Q: A leucine on a loop stands out at this site on the DUF1652 domain-containing protein from Pseudomonas fluorescens: the starting design, an 88-residue minibinder, meets both its backbone and its side chain.

The target sequence is: MFLSALELRNIVESSFLPKRCQCTLSPDLLMTVKVYSDGETDQVDLLKTGIDAKSLNGCREINDLIATLRSDMQDRASIQTLHPDRQAL

The starting binder is: SKERLEQINRNIRRAERLLELLEERLKAKDEKKKKELSREIHEVLPSPYFFGGEEYPSDKTIKRMIELKEEFLEEAKAEKERVLKEMQ

Predicted starting complex, target first:
Amino acid sequence: MFLSALELRNIVESSFLPKRCQCTLSPDLLMTVKVYSDGETDQVDLLKTGIDAKSLNGCREINDLIATLRSDMQDRASIQTLHPDRQAL
Amino acid sequence: SKERLEQINRNIRRAERLLELLEERLKAKDEKKKKELSREIHEVLPSPYFFGGEEYPSDKTIKRMIELKEEFLEEAKAEKERVLKEMQ
């Protein structure tokens, strides 16, 4: 892996601004990305777990991941059954 | 290792350069200058998705980026010191 955990976290968290984003990395190099909704709420716009950070070896791989996460977040804003946040009312 | 240290140094230099541009962006009063600085910032970013892909981010977004980069620098300098001790 050519990037430190610190650098990778910073890139991912910066990619979702102005939304708050929490990126964590387990000792097993499994990454979790959590993007919060705007405002003062615990509502989550995206939660992706189990991302294999070992495969994130360069700019291409990281850019592909971020594009995928942003696409997933937009799909979730429409209708998403994987996380029943709409149903949790 | 020397490879790890070189990587950390490159990242520190990039973050310091970005902070300089971000602060200039906040100080600028002319909208034309702000747009030019925003373009310069995007050119030095490691990913096209920074700022959520916004070509001309708001001052609020710039301030949040400054906060993230200042935190990164603090942590990167601490990591640099740890790596230097390991090389002794």
């Amino acid at each position: 892996m050519f990037l430190s955990a610190l650098e990778l976290r910073n890139i991912v968290e910066s990619s979702f601004l102005p939304k708050r984003c929490q990126c964590t990395l387990s000792p097993d190099l499994l990454m979790t990305v959590k993007v919060y909704s705007d405002g003062e709420t615990d509502q989550v716009d995206l939660l992706k777990t189990g991302i294999d950070a070992k495969s994130l070896n360069g700019c291409r791989e990281i850019n592909d991941l971020i594009a995928t996460l942003r696409s997933d977040m937009q799909d979730r804003a429409s209708i998403q059954t994987l996380h029943p946040d709409r149903q949790a009312l | 290792s020397k490879e790890r240290l070189e990587q950390i140094n490159r990242n520190i230099r990039r973050a310091e350069r970005l902070l300089e541009l971000l602060e200039e962006r906040l100080k600028a009063k002319d909208e034309k200058k702000k747009k030019e600085l925003s373009r310069e910032i995007h050119e030095v970013l490691p990913s096209p998705y920074f700022f959520g892909g916004e070509e001309y981010p708001s001052d609020k977004t710039i301030k949040r980026m400054i906060e993230l980069k200042e935190e990164f620098l603090e942590e990167a300098k601490a990591e640099k010191e740890r790596v230097l001790k390991e090389m002794q």

What kind of evidence is there for changes to this binder?

A: Every structure and outcome here is a computed prediction, untested by experiment.

Q: Which better describes the E75->W variant, a stronger binder than the starting design or a weaker one?

A: A much weaker one, by prediction. On binder helix 3, E75 rests against target L6 and forms a salt bridge with target R9. With tryptophan, no reliable binding arrangement emerges. Losing the charge and adding bulk may both hurt. The starting sequence remains the working design.

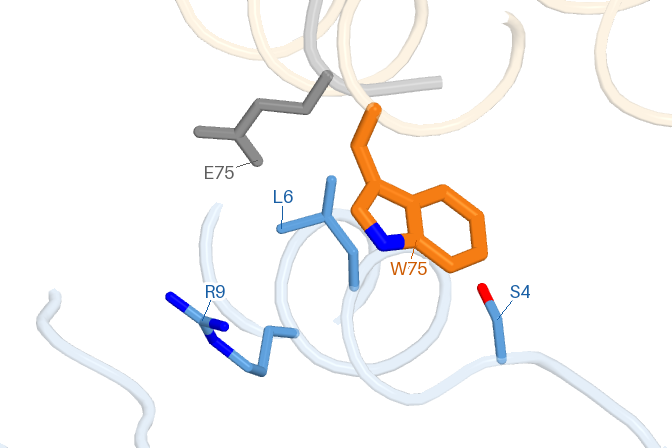
E75->W near target S4, L6 and R9, with the old side chain gray, the new one orange and target residues blue. Dashes in these pictures mark polar contacts in a single prediction; the text follows the consensus of the predictions, so the two can differ.

Q: R14->Q: keep or toss, binding-wise?

A: Either, as predicted binding is about the same. R14, on binder helix 1, pairs with the charge of target E7, while glutamine finds no lasting partner. Binder R64 also slips off target L17. This salt bridge appears dispensable, but with nothing gained, R14 stays.

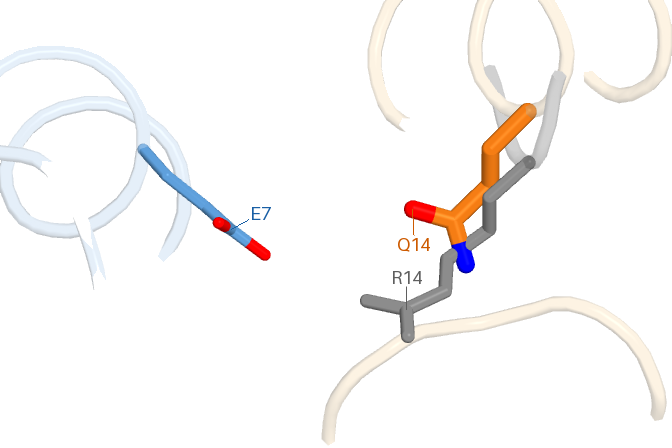
R14->Q beside target E7.

Q: Would one expect P46->L to bind less well than the working design?

A: Yes, weaker binding is expected. P46, in the binder's loop, lies against target I11, and the leucine variant cannot be placed with confidence. Leucine is also nonpolar, so proline's compact, rigid shape may be what matters. P46 stays.

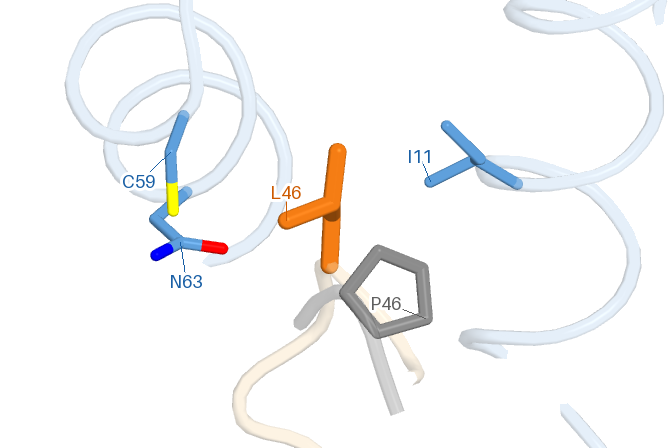
P46->L with target I11, C59 and N63.

Q: Does Q7->N make a stronger binder or a weaker one?

A: Neither; it is predicted to bind about equally. Q7, on binder helix 1, hydrogen-bonds to the backbone of target F2. The shorter asparagine holds no consistent contact, which suggests that bond adds little. Q7 is retained.

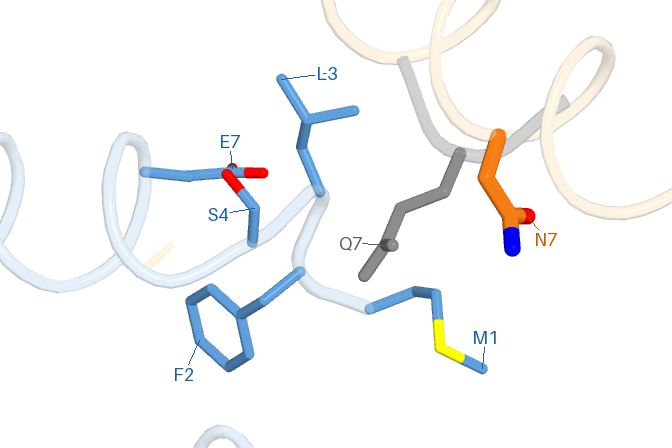
Q7->N near target M1, F2, L3, S4 and E7.

Q: Keep or toss A76->L?

A: Keep; predicted binding improves. Alanine on binder helix 3 only grazes target L6, whereas leucine reaches far enough to nestle against it. Covering that nonpolar surface probably accounts for the gain, even though binder Q7 loses its bond to target F2. L76 joins the working design.

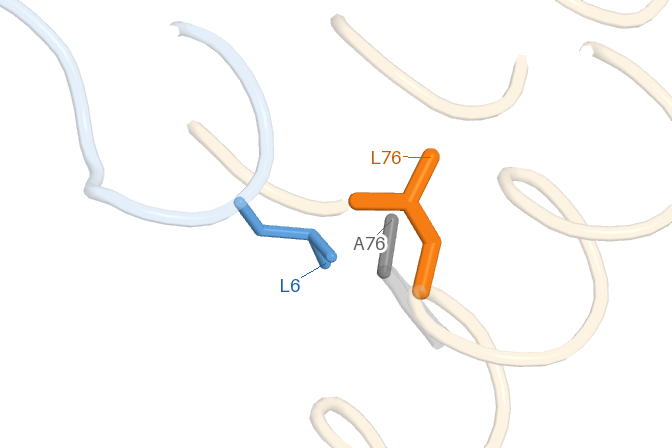
A76->L beside target L6.

Q: Should S47->F be expected to weaken binding?

A: No, better binding is expected. Serine in the binder's loop hydrogen-bonds to target N63. Phenylalanine instead lies against target I11, C59 and I62, a hydrophobic patch that plausibly suits a large ring better than a small hydroxyl. Binder Y49 also picks up target S15 and binder K60 reaches target P18, while binder P46 leaves target I11. F47 carries forward.

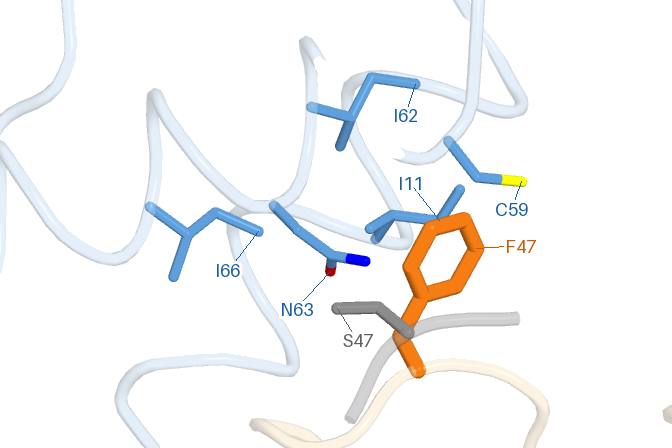
S47->F among target I11, C59, I62, N63 and I66.

Q: Is the Y49->I variant stronger or weaker than the working design?

A: Weaker, as modelled. This loop tyrosine touches target S15, I66 and R70, but isoleucine merely brushes target L17. The binder shifts, parting its F47 from target C59 and its K60 from target P18. A short, branched side chain seems unable to brace the loop as the ring does, so Y49 stays.

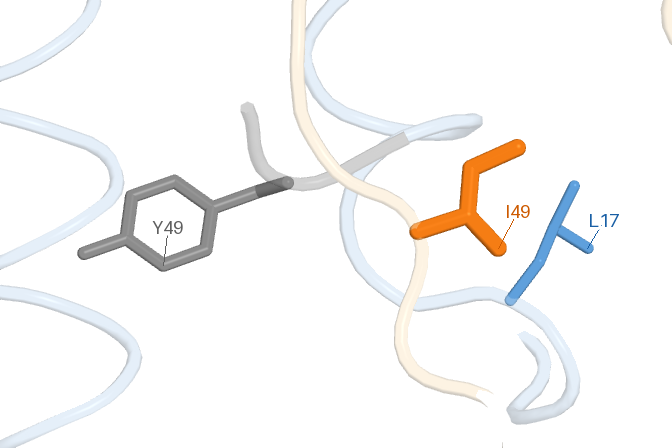
Y49->I near target L17, with the old binder overlaid on the new pose.

Q: And M65->D, keep or toss?

A: Keep; computed binding improves. Methionine on binder helix 3 leans on target S14 and L17. Aspartate still touches that leucine and hydrogen-bonds to the serine, while binder K69 gains a bond to target S14 and packing against target N10. Polar partners for the serine hydroxyl may outweigh what is lost: binder Y49 leaves target S15, and binder L76 leaves target L6. D65 is adopted.

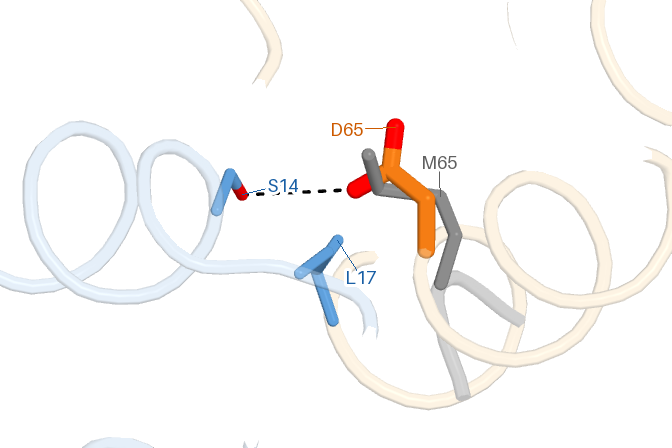
M65->D with target S14 and L17.

Q: Would one anticipate poorer binding from F72->K?

A: Yes, far poorer binding is anticipated. The ring on binder helix 3 spans target L6, E7 and N10, of which lysine keeps only N10. Binder Q7 also loses the hydrogen bond it has by now formed with target E7. Lysine makes no salt bridge with that glutamate, and it probably lacks the broad nonpolar face needed here. F72 stays.

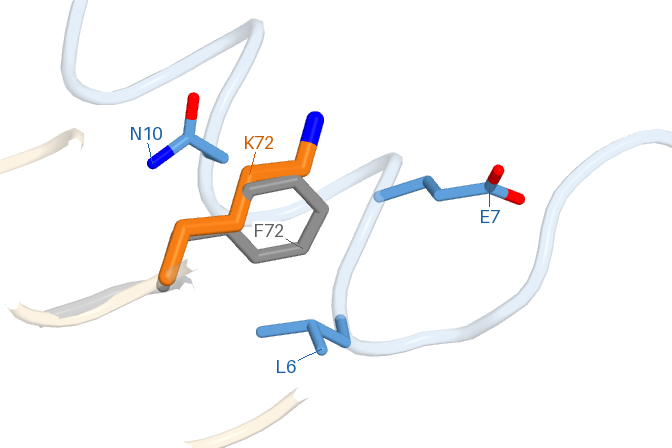
F72->K with target L6, E7 and N10.

Q: Which describes K60->F, stronger or weaker?

A: Stronger, by prediction. At this position on binder helix 3, both side chains touch target P18, but an aromatic face may fit a proline ring better than a flexible, charged chain does. Binder F47 also gains contact with target N63, and binder F50 forms a backbone-to-backbone hydrogen bond with target S14, though binder R64 stops packing against target P18. F60 enters the working design.

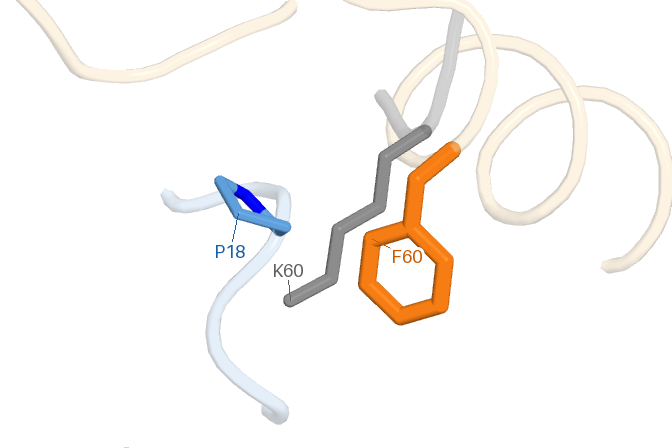
K60->F beside target P18.

Q: Is F72->S one to keep or toss?

A: Toss; predicted binding worsens sharply. The ring covering target L6, E7 and N10 is gone, and the serine variant has no dependable placement. Together with the lysine round, this suggests a need for a large hydrophobic side chain here.

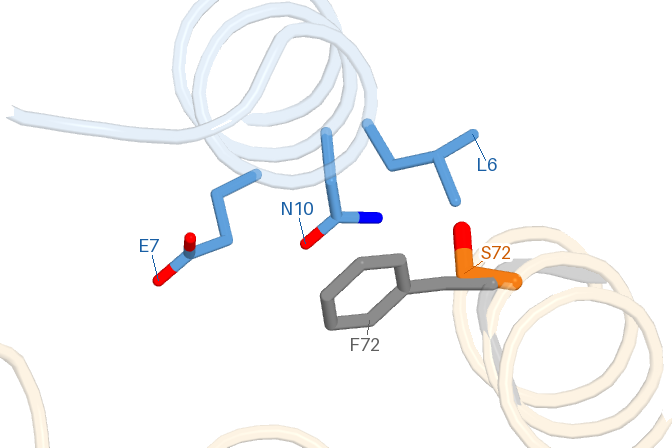
F72->S near target L6, E7 and N10, with the variant overlaid on the earlier design's pose.

Q: Is L68->K likely to bind less well than the working design?

A: Yes, much weaker binding is expected. L68, on binder helix 3, sits against target E13, S14 and L17, while lysine keeps no stable contact. Binder L45 loses target I11, and binder F50 and D65 lose their bonds to target S14. A charge in this snug spot probably unsettles the surrounding interface. L68 stays.

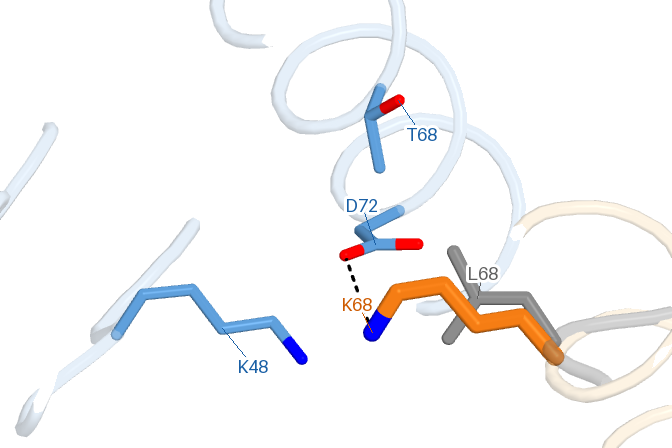
L68->K with target K48, T68 and D72, the old binder overlaid on the new pose.

Q: Does E75->N give a stronger or a weaker binder?

A: A far weaker one, as computed. Glutamate's contacts with target L6 and R9 give way to an uncertain binding arrangement. Asparagine is small, so bulk alone cannot explain the trouble at this position; like tryptophan, it lacks the negative charge. E75 stays.

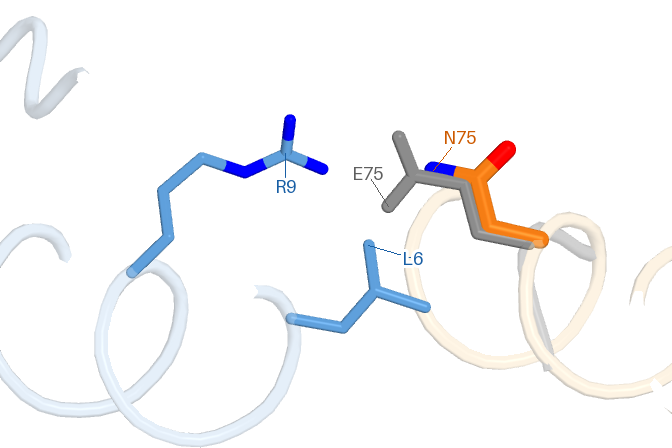
E75->N near target L6 and R9, with the variant overlaid on the earlier design's pose.

Q: For binding, keep or toss R14->L?

A: Either; modelled binding is essentially unaffected. Leucine gives up the salt bridge to target E7 and makes no persistent contact of its own. As in the glutamine round, the bridge seems to contribute little. The working design keeps R14.

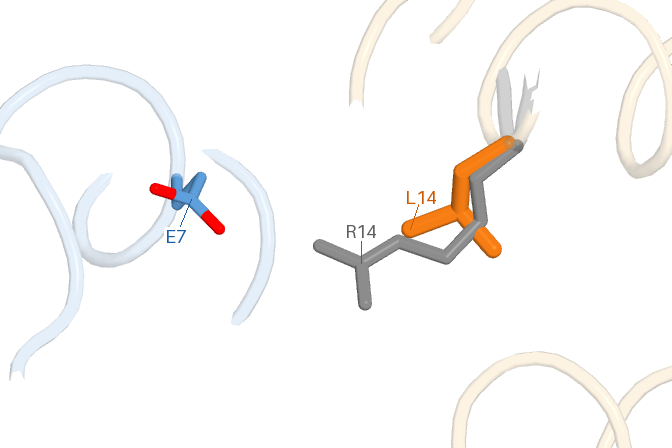
R14->L beside target E7.

Q: Would one expect F47->K to reduce binding?

A: Yes, a large drop is expected. Phenylalanine contacts target I11, C59, I62 and N63, but lysine touches only target S14, and the binder moves. Binder F50 loses its backbone bonds to target S14 and R70, and binder F51 leaves target F16. The largely hydrophobic patch appears to tolerate a charge poorly. F47 stays.

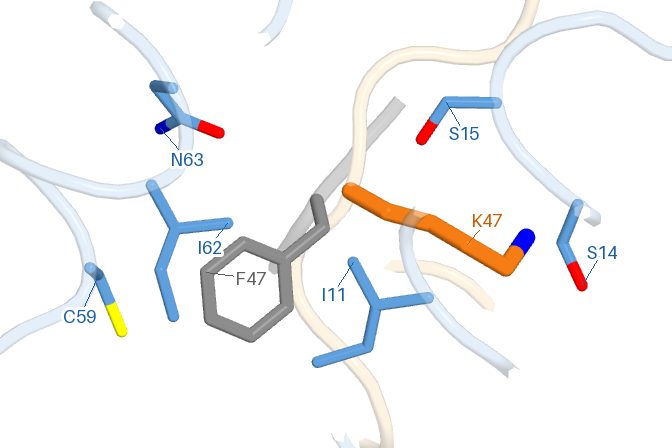
F47->K among target I11, S14, S15, C59, I62 and N63.

Q: Is E75->I stronger or weaker than the working design?

A: Weaker, by prediction. Isoleucine still meets target L6 but cannot pair with target R9, and binder P48 loses contact with target R70. The retained packing may explain why the setback is milder than with tryptophan or asparagine. E75 stays.

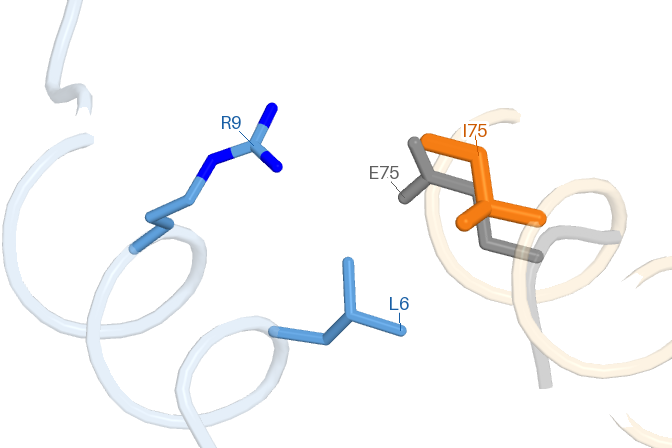
E75->I with target L6 and R9.

Q: Which design comes out best overall?

A: The one carrying S47->F/K60->F/M65->D/A76->L. It is predicted to bind far better than the start, with a confidently modelled interface.

Its sequence is: SKERLEQINRNIRRAERLLELLEERLKAKDEKKKKELSREIHEVLPFPYFFGGEEYPSDFTIKRDIELKEEFLEELKAEKERVLKEMQ

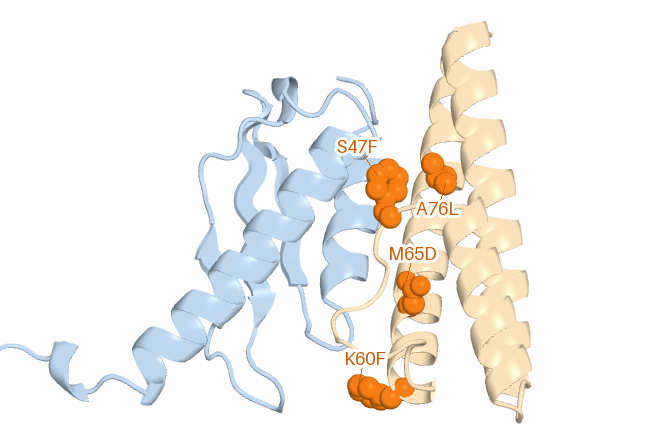
The whole final complex, with the target pale blue, the binder pale orange and side chains that differ from the start as orange spheres.

Q: So what does this target want from a binder?

A: The predictions favor hydrophobic side chains at several anchors: binder F47 on target I11, C59 and I62, binder F60 on target P18, binder L68 beside target L17, and binder F72 across target L6, E7 and N10. In the binder's loop, F50 and F51 add backbone bonds to target S14 and L17, though neither position is tested directly. Binder P46, Y49 and L76 are also preferred over the alternatives seen, despite lacking steady target contacts in the final complex.

The favored polar contacts are specific: binder E75 pairing with target R9, and binder D65 bonding to target S14. The contacts of binder Q7 and R14 appear optional. The predictions argue against lysine at binder positions 47, 68 and 72, a small polar residue at 72, aliphatic replacements for the loop's P46 and Y49, and removing the negative charge at 75.